# Side-chain swaps in a nanobody against an ArnR1-like winged helix protein

A glutamate on one target helix, paired with two arginines of the starting nanobody, marked the binding site. Tyrosines and aliphatic side chains supplied much of the remaining surface. The target was an ArnR1-like winged helix-turn-helix domain-containing protein from Pyrobaculum. All structures and binding effects described here were computed, not measured.

Target sequence: MKGSKSDLYIIYRLLKILKEKGPLSKTKLALYAYLNYQRAVKYLHYLQEACLVQIDKEVKITRRGLETLEKIEEVLRDLGLGS

Starting nanobody: QVQLVESGGGLVQPGGSLRLSCAASGFSRLYLLLARMGWFRQAPGQGLEAVAAIRVISGVTYYADSVKGRFTISRDNSKNTLYLQMNSLRAEDTAVYYCAAGSWGGSRSLDDMDYWGQGTLVTVSS

Folding the sequences together gives this model.
């Protein structure tokens, strides 16, 4: 069982989109992230359980989500994976 | 070679405190960043129960109801070490305590933990 570069990049894109565009429906967020809905929902459940997003009618990044996005950006830079 | 090594167990009187440590080595940085780490315990004649867990990426924690307010899980990112501070210990806390790590997609359940330490014994006795 592994966390991969793909998983980290997808988490990064979801949080980045929410930071830049503000709250979005799951459907719009999946569209912007180039994910099918079922895949997006799996990542969103992880993000919600980790308290990185809140999900009501829309998905919204939390303060903890913004702080975590900064950490992810550092890791991606260290690995040479800038966006 | 990934490895989890617990330490800090011992004999303590009721009402006392202990701090358990779990040193993680050999894990990739990506695995640990996305991981859930936690403490499980097994009392004599009982199954394993989840005690506390932390999502490394966010620092969000979980505690079993039986330990809330008494135990604190924390992590030192610089040393890749997980801690369990146990205060106000009771006889029912007597158990072997295990450190475990699982991937981002798993639950807190036993079946979703990929790596386990060997355990450290905590005995709470007069």
């Amino acid at each position: 069982m592994k966390g991969s570069k793909s998983d980290l990049y997808i988490i990064y894109r979801l949080l980045k989109i929410l930071k830049e565009k503000g709250p979005l429906s799951k459907t719009k967020l999946a569209l912007y992230a180039y994910l099918n809905y079922q895949r997006a929902v799996k990542y969103l459940h992880y993000l919600q359980e980790a308290c990185l997003v809140q999900i009501d009618k829309e998905v919204k990044i939390t303060r903890r989500g913004l702080e975590t996005l900064e950490k992810i950006e550092e890791v991606l830079r260290d690995l040479g994976l800038g966006s | 070679q990934v490895q989890l090594v617990e330490s800090g167990g011992g004999l303590v009187q009721p009402g006392g405190s202990l701090r358990l440590s779990c040193a993680a080595s050999g894990f990739s940085r990506l695995y640990l960043l996305l991981a859930r780490m936690g403490w499980f315990r097994q009392a004599p004649g009982q199954g394993l129960e989840a005690v506390a867990a932390i999502r490394v990426i966010s620092g969000v924690t979980y505690y079993a109801d039986s330990v809330k307010g008494r135990f604190t899980i924390s992590r030192d990112n610089s040393k890749n070490t997980l801690y369990l501070q146990m205060n106000s210990l009771r006889a029912e806390d007597t158990a072997v305590y295990y450190c475990a790590a699982g991937s981002w997609g798993g639950s807190r359940s036993l079946d979703d933990m990929d790596y386990w330490g060997q355990g450290t014994l905590v005995t709470v006795s007069s």

Residues were numbered sequentially along each chain, without an antibody scheme. Every swap was made in the binder, and each mutant was built from and compared with the reference, the best design up to that point.

## 1. R36P, S58G and V60A

Together, R36P, S58G and V60A sharply decreased predicted affinity. In CDR1, R36 had formed a salt bridge with target E49, while S58 and V60 in CDR2 had rested against target A50 and R64. The mutant could not be placed reliably, and the swaps' effects could not be separated.

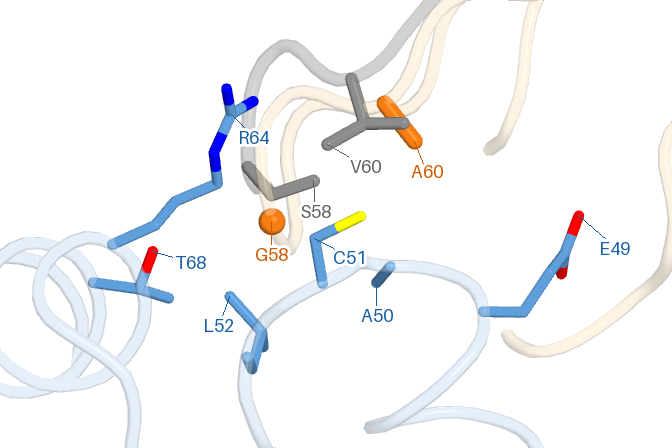
S58G and V60A are overlaid on the reference pose, with old side chains in gray, new ones in orange and target residues, including A50 and R64, in blue. In every panel, a dashed line is a polar contact in that particular model; the text follows the consensus of the predictions, so the two can differ.

## 2. L34Q, R55L and S58Q

With L34Q, R55L and S58Q, predicted affinity decreased greatly. Binder L34 had touched target G3, R55 had paired with target E49, and S58 had hydrogen-bonded to the backbone of target A50. No dependable model showed which change mattered.

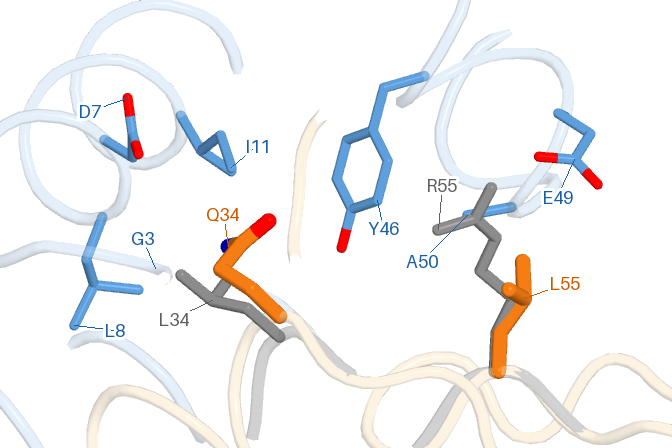
L34Q and R55L are overlaid on the reference pose near target G3, Y46 and E49.

## 3. V60A

V60A alone decreased predicted affinity. The valine had contacted target A50, C51 and R64. The mutant's pose was uncertain, but alanine, with two fewer carbons, probably covered this patch less well.

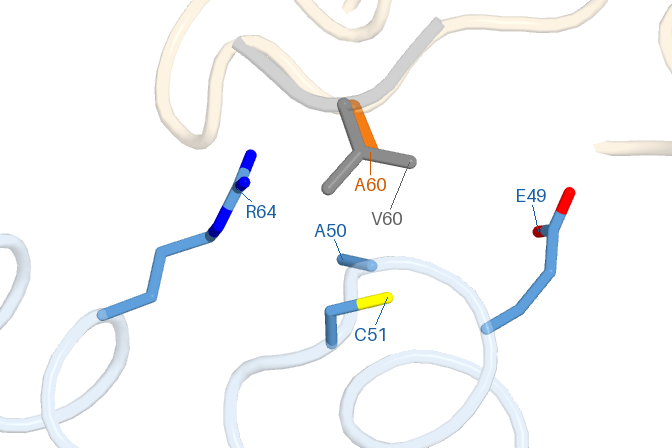
V60A is superimposed on the reference pose beside target A50, C51 and R64.

## 4. R29D, R36G and G59D

R29D, R36G and G59D produced a large increase in predicted affinity, and this mutant became the reference. The arginines' salt bridges to target D78 and E49 disappeared, and binder D59, like the glycine before it, only grazed target R64. Binder L34 gained a backbone hydrogen bond to target Y46. These contacts did not readily explain so large a gain.

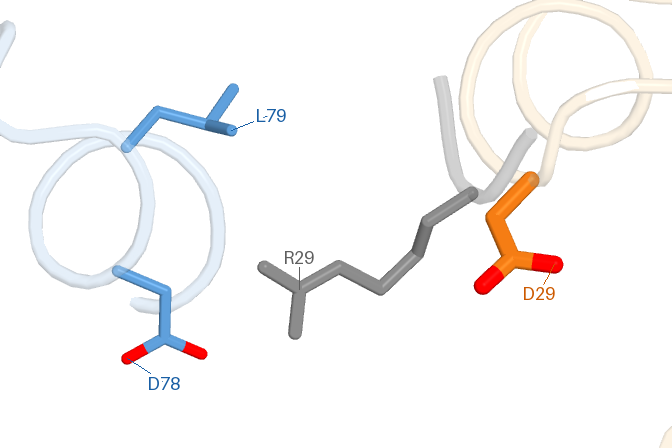
R29D is shown with target D78 and L79.

## 5. G105L

G105L decreased predicted affinity steeply. This CDR3 glycine had made no lasting target contact, and the mutant's placement was unresolved. The loop may have needed glycine's small size or backbone freedom.

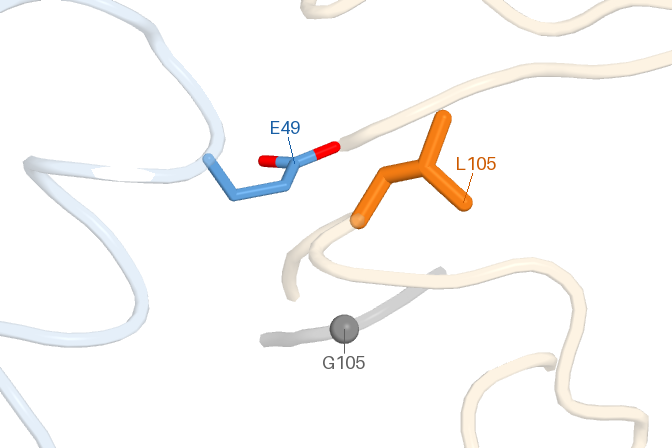
G105L is overlaid on the reference pose near target E49.

## 6. W104V

After the W104V swap, predicted affinity decreased sharply. The CDR3 tryptophan had lain against target M1, D7, Y43 and Y46. No reliable pose emerged, but a small branched side chain presumably could not replace a broad ring against two tyrosines.

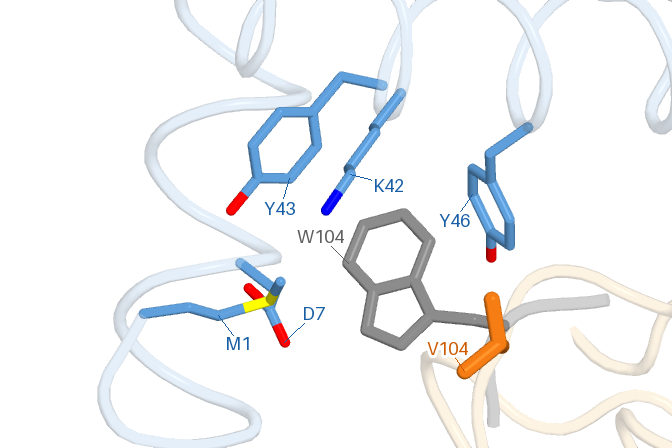
W104V is superimposed on the reference pose among target D7, Y43 and Y46.

## 7. L34F, R55S and S58G

Combining L34F, R55S and S58G caused a large decrease in predicted affinity. Binder L34 had contacted target S4 and Y46, R55 had reached target Y46, E49 and A50, and S58 had bonded to target A50 and R64. With two loops altered and the model uncertain, no single cause was identifiable.

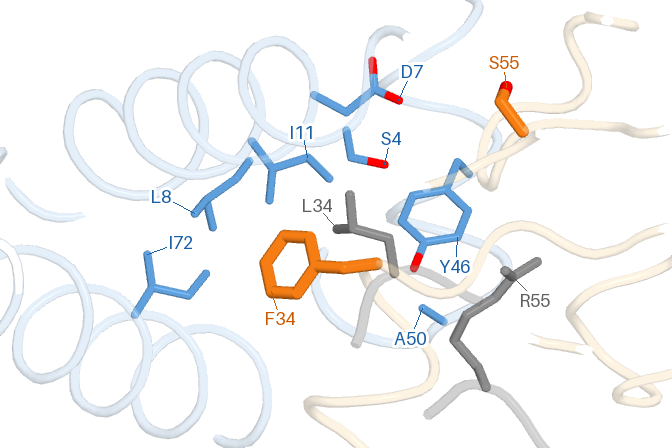
L34F and R55S are shown with target S4, Y46 and A50.

## 8. L33N

L33N greatly decreased predicted affinity. The CDR1 leucine had nestled against target L8 and V75. The mutant lacked a trustworthy pose, but a polar amide would probably shed water there without finding hydrogen-bond partners.

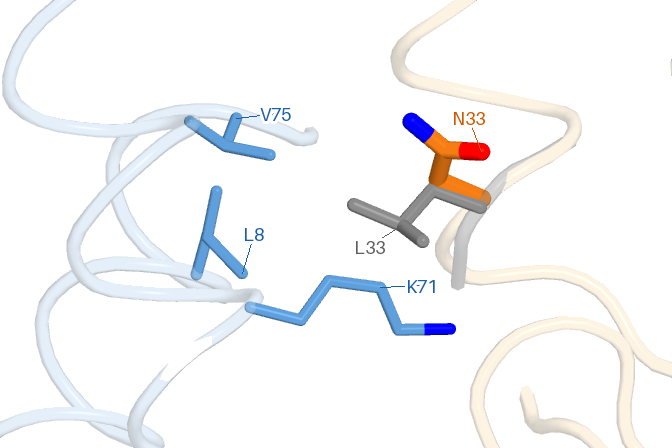
L33N is overlaid on the reference pose beside target L8 and V75.

## 9. S58Q

S58Q on its own brought a steep decrease in predicted affinity. Serine had fitted among target A50, L52 and R64, hydrogen-bonding to the A50 backbone and, through its own backbone, to R64. Glutamine was probably too long for this arrangement, although its position could not be established.

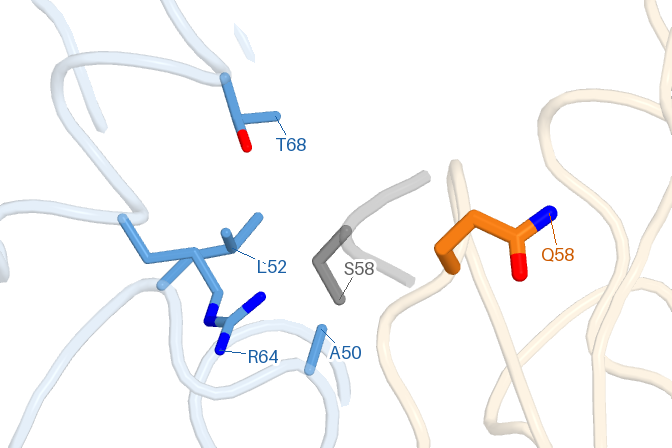
S58Q is superimposed on the reference pose among target A50, L52 and R64.

## 10. V56D, I57Y and S58G

For V56D, I57Y and S58G, predicted affinity decreased greatly. Binder V56 had only brushed target K71, whereas I57 had packed against target Y46, T68 and I72. Added charge, added bulk or the lost serine hydroxyl could each have disturbed CDR2, and no convincing complex distinguished them.

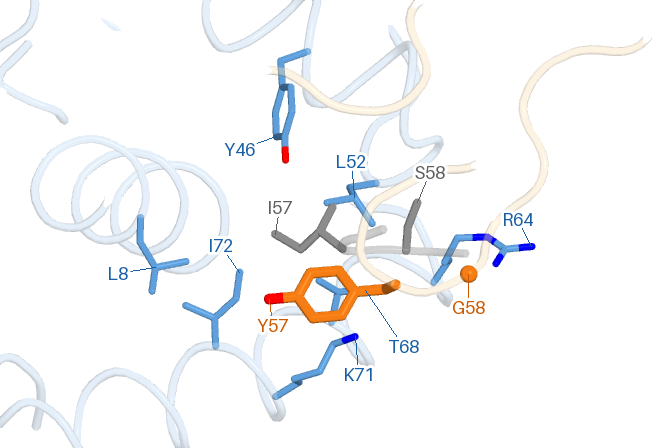
I57Y and S58G are overlaid on the reference pose near target Y46, R64, T68 and I72.

## 11. D29R, L30V and R55L

D29R, L30V and R55L increased predicted affinity, and all three were carried forward. Binder R29 regained its salt bridge with target D78 and also touched target V75, while V30 kept leucine's contacts with target S4, K5 and L8. Binder L55 gave up a salt bridge but packed against target E49 and A50. Elsewhere, binder L34 gained contact with target D7 and L8, and I57 with target L52, while W104 lost target D7. Either the restored charge pair or the repacking may have helped.

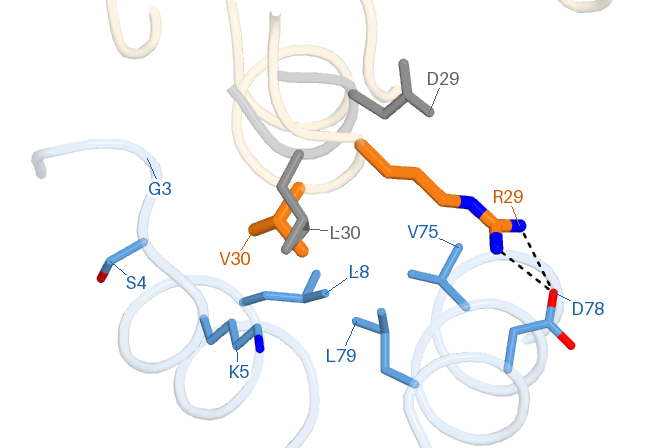
L30V and D29R are shown with target S4, K5, L8 and D78.

## 12. R29P, S58G and V60A

With R29P, S58G and V60A, predicted affinity decreased. Proline lost the salt bridge to target D78. Glycine kept the backbone hydrogen bond to target R64 but lost serine's other contacts, and alanine reached only target A50. Each swap thinned the interface, so all may have contributed.

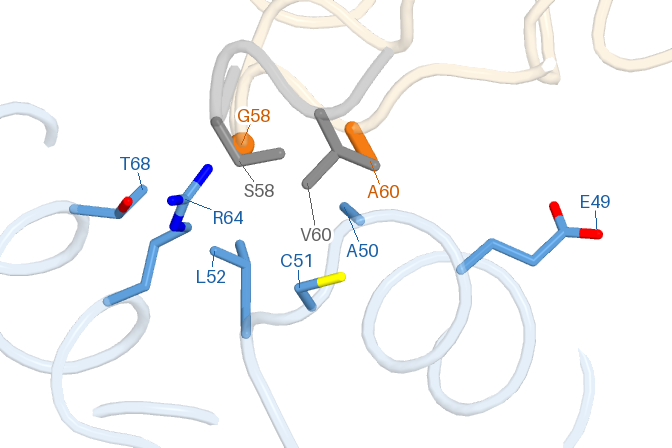
S58G and V60A are shown with target A50, C51, L52 and R64.

## 13. V30W, L34F and G105I

V30W, L34F and G105I sharply decreased predicted affinity. Binder V30 and L34 had sat against the target's N-terminal segment, and G105 had skimmed target Y46 and E49. All three swaps added bulk, suggesting crowding, though the model was too uncertain to confirm it.

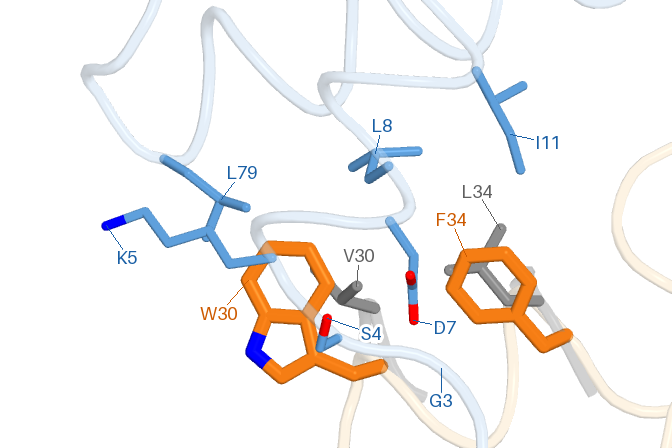
V30W and L34F are shown with target G3, S4, K5, D7 and L8.

## 14. G36R

G36R increased predicted affinity and gave a new reference. Glycine had made no stable contact, whereas the restored arginine formed a salt bridge with target E49, a likely source of the gain. Binder Y62 also came against E49, and W104 traded contact with target M1 for packing and a hydrogen bond with target D7.

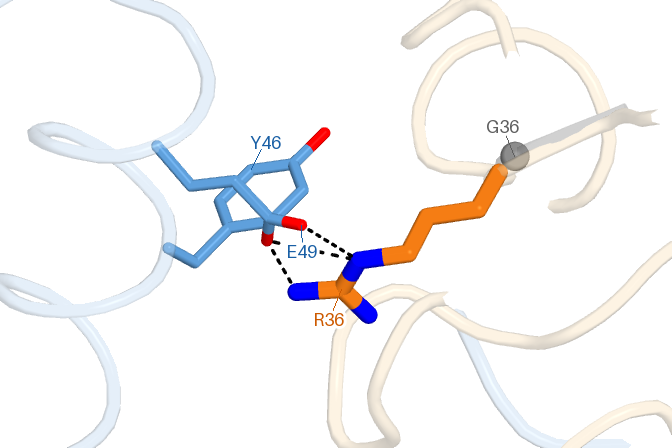
G36R is shown with target Y46 and E49.

## 15. V30L

V30L left predicted affinity essentially unchanged, so the reference kept valine. Both side chains touched target S4 and K5, with leucine reaching target L79 instead of L8. One hydrophobic contact apparently compensated for the other.

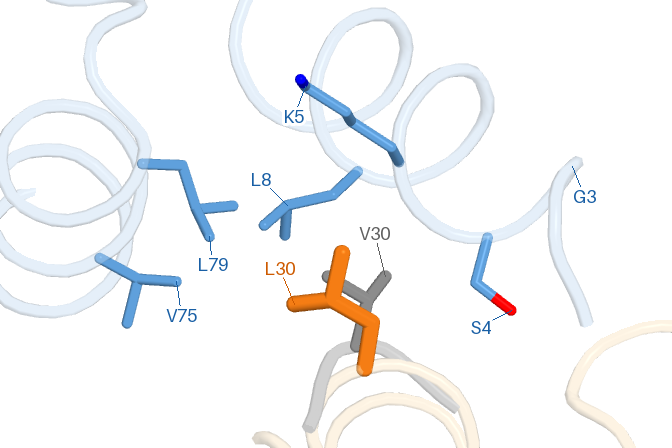
V30L is shown with target S4, K5, L8 and L79.

## 16. Y31T, I57W and R108K

Y31T, I57W and R108K led to a large decrease in predicted affinity. Binder position 31 stayed marginal, near target G3. Tryptophan newly reached target I11, L47 and A50, and binder D59 gained a salt bridge with target K71. However, K108 lost arginine's salt bridge to target E49, binder L55 also left E49, and L34 lost its hydrogen bond to target Y46. These losses may have outweighed the new contacts.

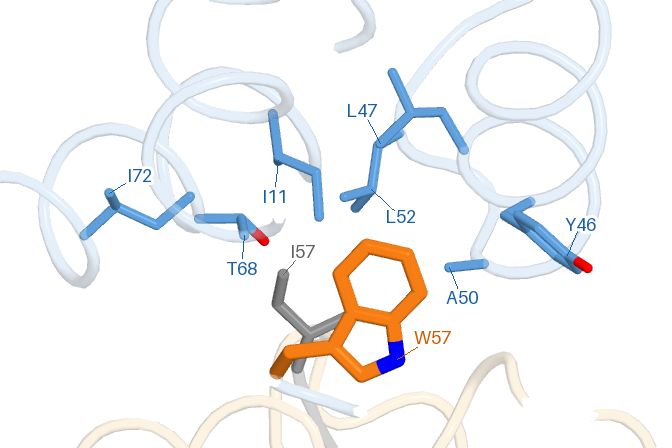
I57W is shown with target I11, Y46, L47, A50 and L52.

## The best design

Mutant 14 ranked highest, with a confidently modelled interface and a large increase in predicted affinity over the start. It differed from the start by L30V, R55L and G59D.

Final nanobody: QVQLVESGGGLVQPGGSLRLSCAASGFSRVYLLLARMGWFRQAPGQGLEAVAAILVISDVTYYADSVKGRFTISRDNSKNTLYLQMNSLRAEDTAVYYCAAGSWGGSRSLDDMDYWGQGTLVTVSS

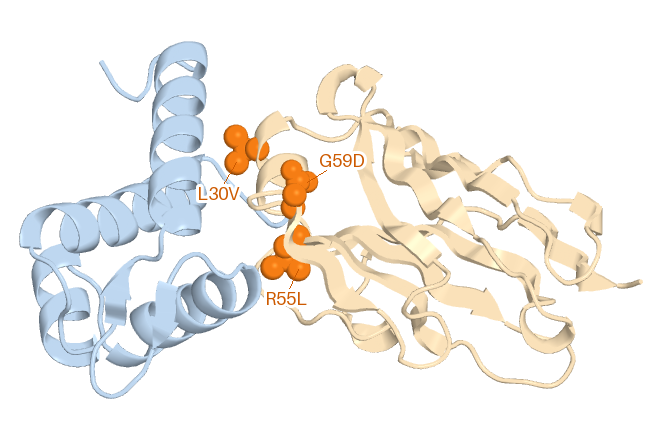
The final complex is shown with the target in pale blue, the binder in pale orange and side chains that differ from the start as orange spheres.

## What the predictions favored

Single swaps gave the clearest guidance. In the binder, the predictions favored hydrophobic L33 against target L8 and V75, aromatic W104 against target Y43 and Y46, and glycine at 105. Around target A50 and R64, they favored a short hydrogen-bonding serine at 58 and valine over alanine at 60. Valine and leucine served equally at 30.

Target E49 was best met by binder R36 and R108, with L55 packed alongside, although only R36 was tested alone. Aliphatic L34 and I57 also carried the binder's interface, but their replacements came only in combinations, as did the swap that introduced D59.

The predictions argued against a polar amide at binder position 33, a long side chain at 58, smaller ones at 60 or 104, and bulk at 105. More tentatively, they disfavored aromatic rings at 30, 34 and 57.